Researcher: The site on BtgA, a clindamycin resistance transfer factor from Bacteroidales, is a long helical surface where greasy side chains alternate with charged and polar ones. How can a small binder cover the first kind while satisfying the second?

The target is MQNNSRKTIFTTISIDKETALLVDKICKRYSLKKSEVVKLAFRYLYKAHINPADAPESVKSELSKINKRQDDIIRFIRHYEEEKLNSMIRTSHAITVRFEKVVIELYNLVSSEISSSRDLQSNVLKKVSEKFNEHADVINNHAKQINSLSQTQQRNTKKLLKLISLYSELATVE

The starting 82-residue minibinder is GLEDYLKALKDSPKFYREAAKAFDKAIKTGSLEEQKKLLKEALKLHRERSKAVAKAGKEFAKENRKKTEKLIKKLKKARKKS

Predicted starting complex, target first:
């Protein structure tokens, strides 16, 4: 028969009177022994990866803070998508329509002013060429802006996914 | 999605620059009828290009919206477990 002294090694810690009163209150509240309350409390801190020096007020309070941050990020992502990404797409379409209107007006001028001098025809076609090159530049710049805006949204999405994972960990502890 | 939209955007500038080069040549040597025909063809290709870019932009915006809704569903599911 193996004796219990090999299984159980007791050590001591000194606690102040105020801490001892809190232990007593918790023991009374939940009908638990002091040793069990201490054991369970430290197992909880270890399992939840809680630093007691930085310990949260409560799990409910921490879940509420995470919920608020998640909601703030969702509002930001929706706002960013609508005000930056979708607005840029719509602005690009408006610029494309305006470009087409200008070119059509120049085409009509060439068609209706056929008896005009060679210099006038040359100047109008030169302006058409300039508008085509300008539109190429606008499209290149738009592509750069869409890429940059999309990268920002991807970073914010990663932040939200991390907070959802953290929420799940805290919710399962309780 | 984003790749398709960026490809549509990045493929477009060469068309407009090539059209501009054709106009520059036509200034010196093209008849009025050749210049008008060139403008008509460039406008037709512009409309085709514009439609392709608009379609890709709409699909990109639609996909972004779907991704955001999936994230909201994941959040709602995680909150229900608590």
């Amino acid at each position: 028969m193996q004796n219990n002294s090999r299984k159980t090694i007791f050590t001591t810690i000194s606690i102040d009177k105020e801490t001892a009163l809190l232990v007593d209150k918790i023991c009374k509240r939940y009908s638990l022994k002091k040793s069990e309350v201490v054991k369970l409390a430290f197992r909880y801190l270890y399992k939840a990866h809680i630093n007691p020096a930085d310990a949260p007020e409560s799990v409910k309070s921490e879940l509420s803070k995470i919920n608020k941050r998640q909601d703030d990020i969702i509002r930001f992502i929706r706002h960013y998508e609508e005000e930056k990404l979708n607005s840029m797409i719509r602005t690009s379409h408006a610029i494309t329509v305006r470009f087409e209107k200008v070119v059509i007006e120049l085409y009509n001028l060439v068609s209706s002013e056929i008896s005009s001098s060679r210099d006038l025809q040359s100047n109008v076609l030169k302006k058409v060429s300039e508008k085509f090159n300008e539109h190429a530049d606008v499209i290149n710049n738009h592509a750069k802006q869409i890429n940059s805006l999309s990268q920002t949204q991807q970073r914010n999405t990663k932040k939200l996914l991390k907070l959802i994972s953290l929420y799940s960990e805290l919710a399962t502890v309780e | 999605g984003l790749e398709d939209y960026l490809k549509a955007l990045k493929d477009s500038p060469k068309f407009y620059r090539e059209a501009a080069k054709a106009f520059d040549k036509a200034i010196k040597t093209g008849s009025l009828e050749e210049q008008k025909k060139l403008l008509k063809e460039a406008l037709k290709l512009h409309r085709e290009r514009s439609k392709a870019v608009a379609k890709a932009g709409k699909e990109f915006a639609k996909e972004n919206r779907k991704k955001t809704e999936k994230l909201i569903k994941k959040l709602k599911k995680a909150r229900k477990k608590s």

Modeller: It lays two helices along that surface, and every swap we discuss is in the binder. All structures and effects here come from a prediction model's assessment of the interface, with no experimental confirmation.

Researcher: What happens with Y16->I and A26->L?

Modeller: The pair is predicted to be tolerated, with no gain, so the starting design remains the current lead. Y16 spreads over the target's F99, F132, H135, A136 and I139, while isoleucine keeps only F132 and A136. The binder's H46 picks up the target's H135, perhaps compensating. L26 finds no lasting partner.

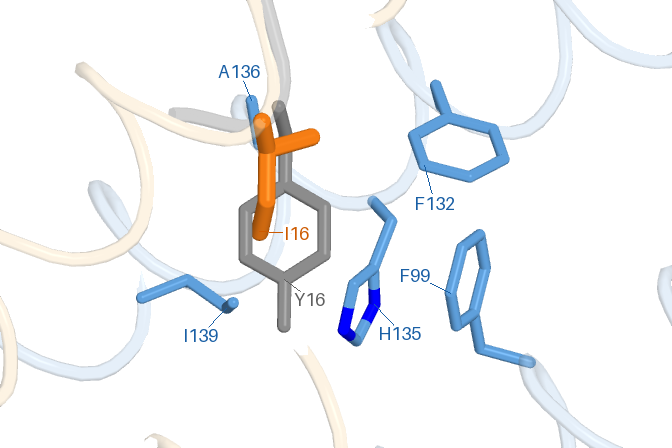
Y16->I near target F99, F132 and H135, with the old side chain gray, the new one orange and target residues blue. Each close-up shows one of several predicted models, with close polar atoms joined by dashes; some don't hold up in repeat predictions, and the text doesn't count them.

Researcher: And L71->I, in the second helix?

Modeller: The modelled interface is essentially unchanged, and the swap is left behind. Both isomers rest against the target's T157, L160 and L161, so this patch seems indifferent to where the side chain branches.

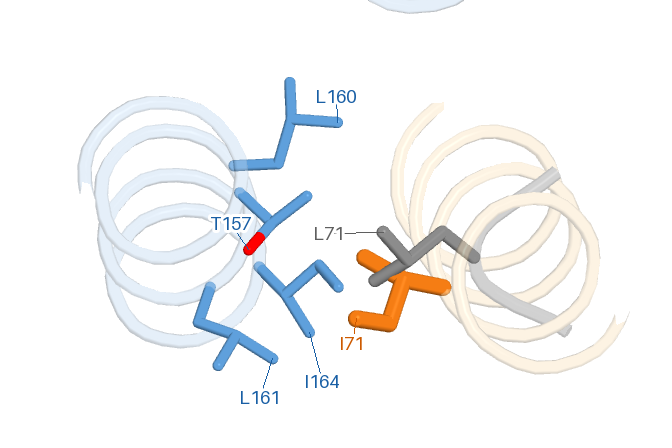
L71->I beside target T157, L160, L161 and I164.

Researcher: How about R17->Y with K36->E?

Modeller: That mutant is expected to be a much weaker binder. Y17 trades a salt bridge with the target's D137 for hydrogen bonds to D137 and N140. E36 hydrogen-bonds to the target's Y107 but gives up lysine's contacts with V110 and S111, and nearby binder leucines lose some packing. Either swap could be responsible.

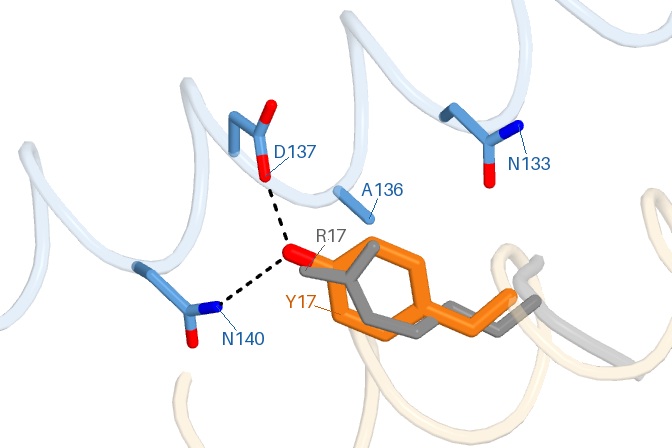
R17->Y among target N133, A136, D137 and N140.

Researcher: What do L2->I and F60->Y do?

Modeller: They are predicted to stabilize the complex, and this mutant becomes the current lead. Position 2 touches the target's S150 either way. Y60 keeps the ring's contact with the target's I89, adds L85 and hydrogen-bonds to S150. Tyrosine plausibly suits a greasy patch with a polar rim, though the swaps are not separated here.

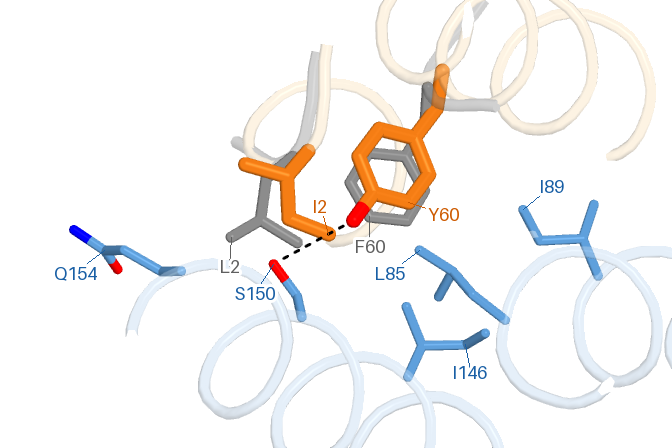
F60->Y and L2->I with target L85, I89, I146 and S150.

Researcher: Suppose the loop positions change, with G30->F and S82->A?

Modeller: The modelled interface deteriorates sharply. F30 reaches the target's R118, where glycine had no regular partner, and A82 adds L170 to serine's contact with Y167. Those gains don't explain the result. Glycine permits backbone angles that phenylalanine resists, so strain in the turn is one possibility.

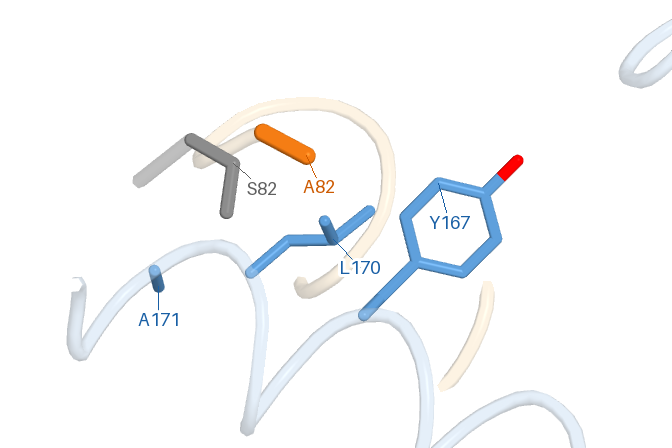
S82->A near target Y167, L170 and A171.

Researcher: What about S12->Y and N64->S?

Modeller: Together they are predicted to be very damaging. S12 touches only the target's I139, whereas tyrosine also reaches T96 and hydrogen-bonds to H135. S64 replaces simple contact with the target's E81 by hydrogen bonds to E81 and Q153. However, the binder's L9 loses target H142 and its Y16 loses target I139, so the new ring may be crowding its neighbours.

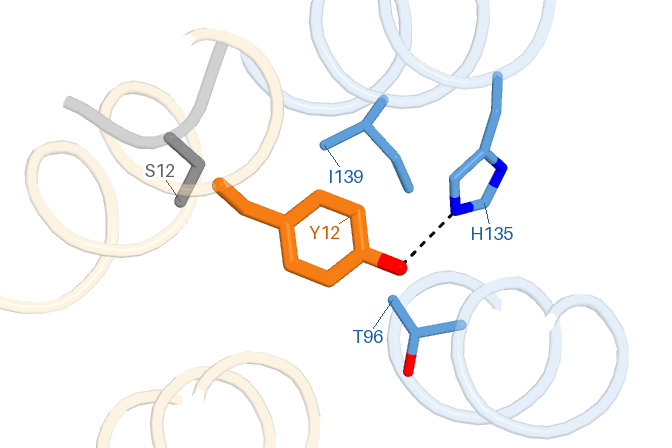
S12->Y beside target T96, H135 and I139.

Researcher: How does Y5->F with Y16->W fare?

Modeller: It is far inferior by the score. In the current lead, Y5 lies against the target's I89 and I146, and Y16 against F99, F132, H135 and I139. The mutant cannot be placed reliably, so its contacts are unknown. Tryptophan may be too bulky at 16, but the missing hydroxyl at 5 could also contribute.

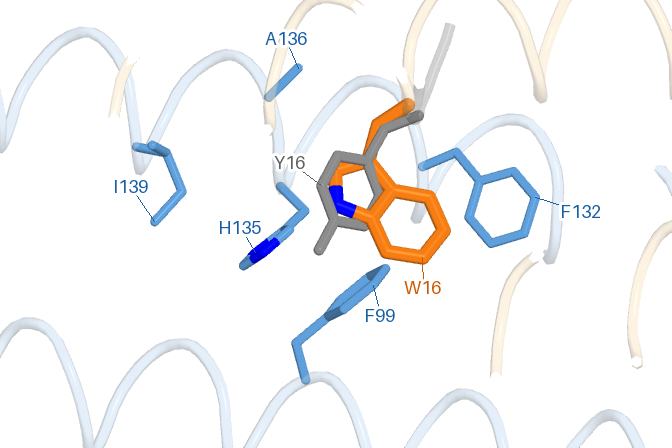
Y16->W with target F99, F132, H135, A136 and I139.

Researcher: And L39->V alone?

Modeller: This is expected to be a weaker binder. Leucine spans the target's Y107, L125 and V128, while valine reaches only Y107. With a single swap, the inference is cleaner: this hydrophobic cluster probably needs leucine's length.

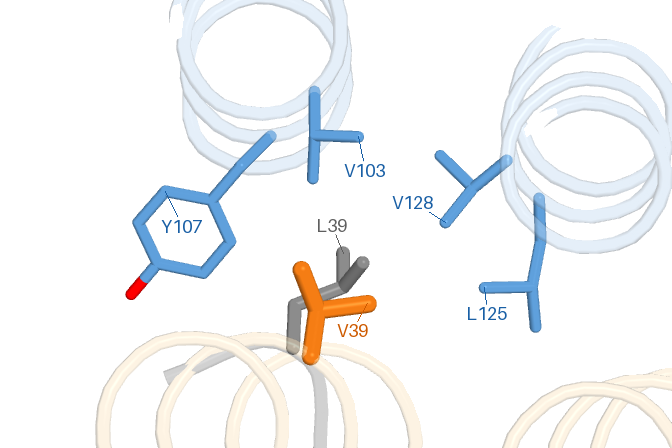
L39->V among target V103, Y107, L125 and V128.

Researcher: What is the effect of L6->I and R17->K?

Modeller: They are predicted to destabilize the complex severely. Yet I6 still meets the target's A143, I146 and N147, and K17 retains both the contact with A136 and the salt bridge to D137. The contacts offer no explanation, and chemically conservative swaps are evidently not always harmless.

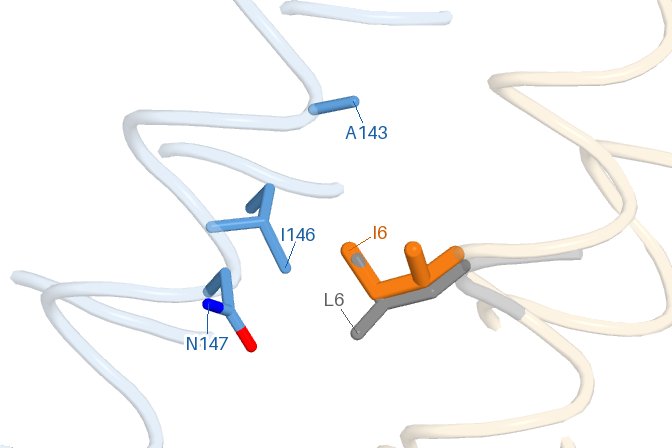
L6->I against target A143, I146 and N147.

Researcher: What does P13->V do in the first helix?

Modeller: The modelled interface improves, making this the current lead. Valine keeps proline's contacts with the target's I139 and N140 but drops A136. Elsewhere, the binder's F15 meets target F132, and its L32 engages target R118 and Q121. Valine restores the backbone NH that proline lacks, which may let the helix settle better.

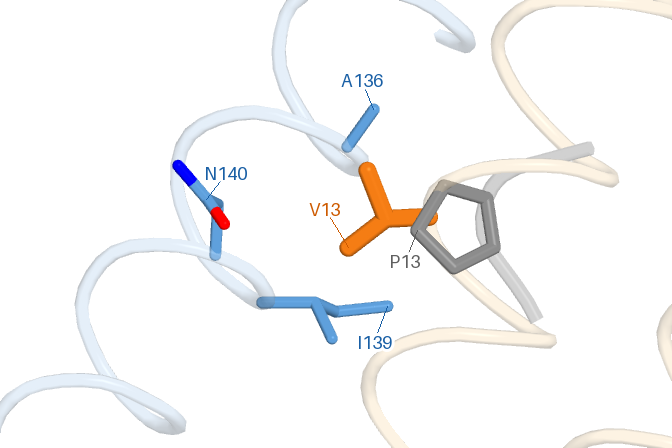
P13->V near target A136, I139 and N140.

Researcher: Back at position 71, what about L71->M?

Modeller: It is level by the score, so leucine stays. Methionine covers the same target residues, T157, L160 and L161. As with isoleucine, a hydrophobic chain of similar size appears sufficient.

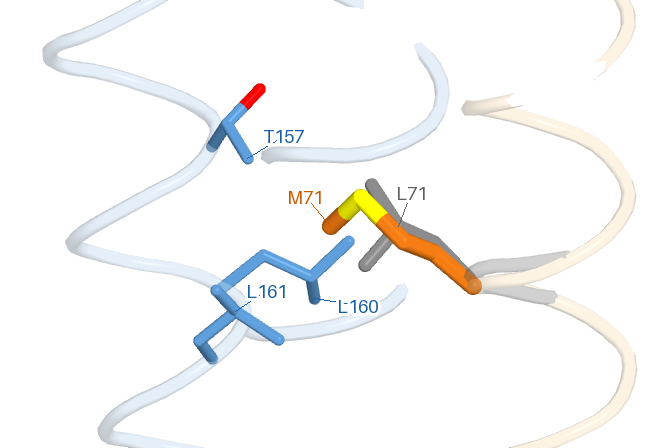
L71->M beside target T157, L160 and L161.

Researcher: And Y5->W with R17->V?

Modeller: The combination is predicted to be tolerated, without displacing the current lead. W5 loses tyrosine's hydrogen bond to the target's H142 but extends from I146 onto L85 and I89. V17 only grazes the target's N133 and A136, and the D137 salt bridge disappears. That bridge therefore looks dispensable, unless tryptophan's extra packing masks its loss.

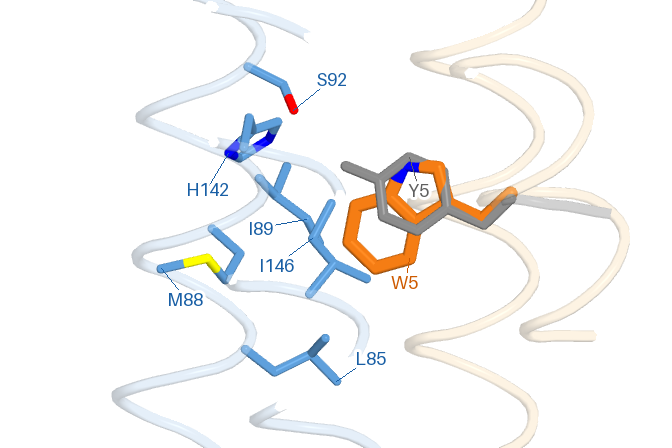
Y5->W with target L85, I89, H142 and I146.

Researcher: How does L32->F compare?

Modeller: It is predicted to destabilize the complex. L32 touches the target's R118 and Q121 and makes a backbone hydrogen bond to Q121. Phenylalanine still touches Q121 and gains V110, but loses R118 and that bond. The larger ring probably shifts how the start of the second helix sits.

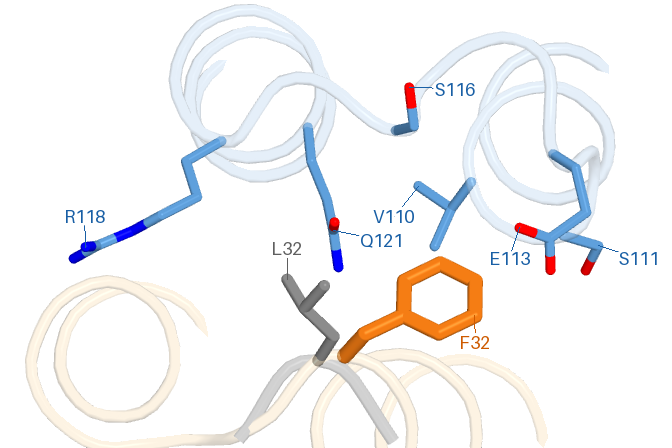
L32->F near target V110, R118 and Q121.

Researcher: What comes of S50->M and T68->N?

Modeller: This mutant is expected to be a stronger binder and takes over as the current lead. Serine scarcely reaches the target's T96, while methionine lies against both T96 and H93. Position 68 contacts the target's I77 before and after. A long, flexible chain filling spare room is a reasonable explanation, but neither swap appears alone.

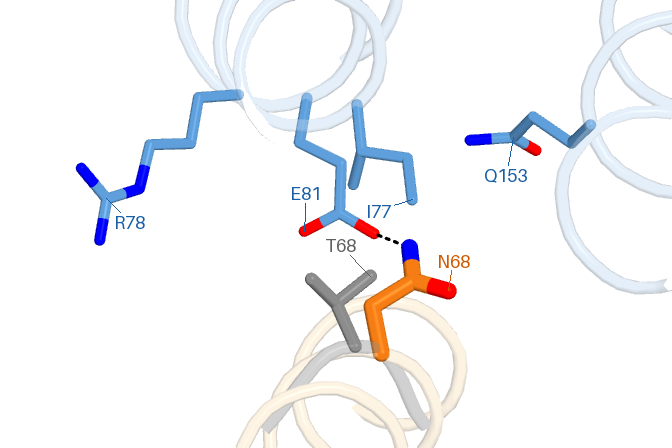
T68->N among target I77, R78, E81 and Q153.

Researcher: What about R65->K and K74->A?

Modeller: The predicted effect is neutral, and neither is kept. Binder position 65 only brushes the target's E82, and position 74 only brushes its I164, with old or new side chains. Both seem peripheral to the interface.

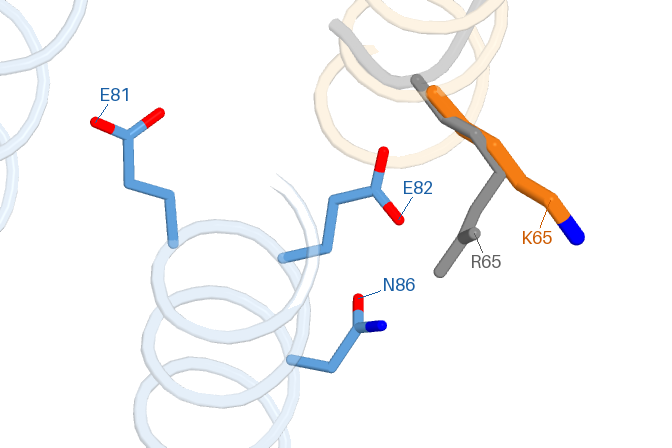
R65->K near target E81, E82 and N86.

Researcher: And I2->L with A54->S?

Modeller: The modelled interface holds steady, so the current lead stands. Leucine touches the target's S150 as isoleucine does, and S54 loses alanine's faint contact with the target's H93. Since restoring leucine shows no cost here, the earlier gain more likely came from F60->Y.

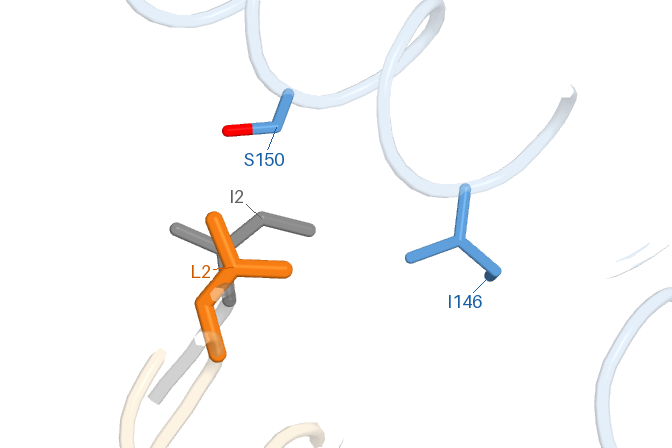
I2->L beside target I146 and S150.

Researcher: What if I2->L comes with L32->P?

Modeller: That is predicted to be tolerated, though it offers no advantage and is not adopted. L2 now only skims the target's I146 and S150. P32 preserves the target R118 contact and the backbone bond to Q121, both of which phenylalanine lost. Proline often fits at the start of a helix, and compactness may matter here.

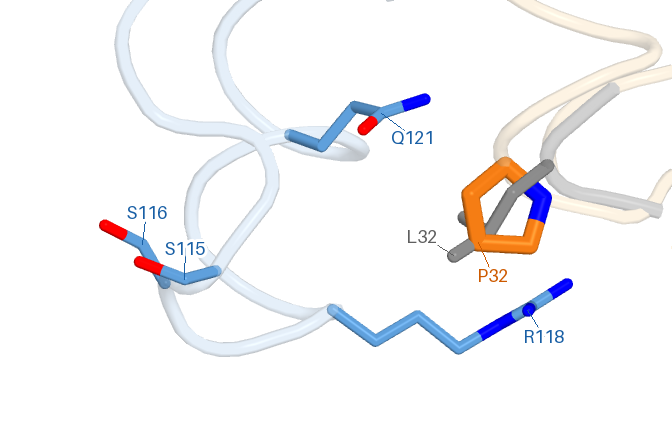
L32->P near target S116, R118 and Q121.

Researcher: How do Y5->F and Y60->I turn out?

Modeller: The mutant is inferior by the score. F5 keeps the target's I89 and I146 but cannot hydrogen-bond to H142. I60 touches the target's L85, as tyrosine does, and adds I89. Losing either hydroxyl or the ring at 60 could matter. The drop is milder than when Y5->F accompanied Y16->W, which casts suspicion on W16, although the parent designs differ.

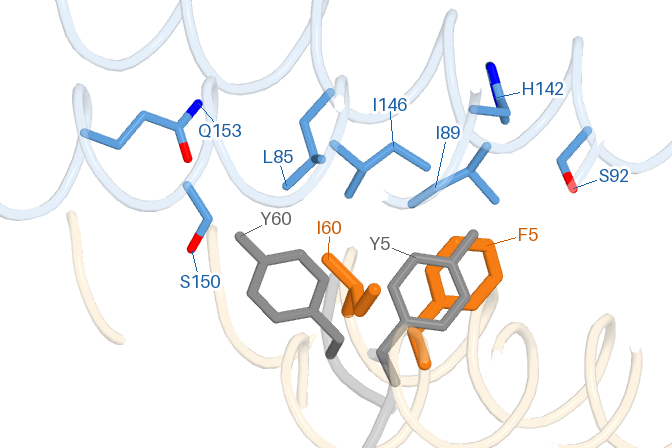
Y5->F and Y60->I with target L85, I89, H142, I146 and S150.

Researcher: Which design is best overall?

Modeller: The one carrying L2->I, P13->V, S50->M, F60->Y and T68->N. It is expected to be a much stronger binder than the starting design, and its interface is modelled with confidence.

Its sequence is GIEDYLKALKDSVKFYREAAKAFDKAIKTGSLEEQKKLLKEALKLHRERMKAVAKAGKEYAKENRKKNEKLIKKLKKARKKS

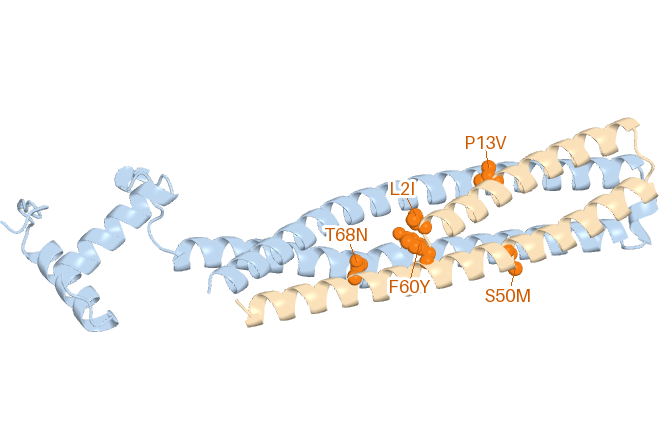
The final complex, with the target pale blue, the binder pale orange and side chains that differ from the start as orange spheres.

Researcher: So what does this target want from a binder?

Modeller: The predictions favor continuous hydrophobic cover. Binder L39, with the unvaried F23 and L43, covers the target's V103, Y107, L125 and V128. Binder Y16 meets target F99 and F132, while L6, L9 and V13 follow the stripe from I139 to I146. Farther along, binder 71 accepts leucine, isoleucine or methionine against target L160. The modelled salt bridges from binder R47 to target E100 and binder R79 to target D71 remain untested.

They also favor valine over proline at binder position 13, leucine's reach at 39, and leucine or proline at 32. Evidence from paired swaps points to methionine at 50, tyrosine at 60, and tyrosine or tryptophan at 5.

The clearest things to avoid are valine at 39 and phenylalanine at 32. Large rings at 12, 16, 17 or 30, beyond those already present, appear only in much poorer double mutants and deserve caution, as does L6->I with R17->K. Added contacts alone do not ensure a better prediction, so each side chain should fit its space and leave its neighbours' packing intact.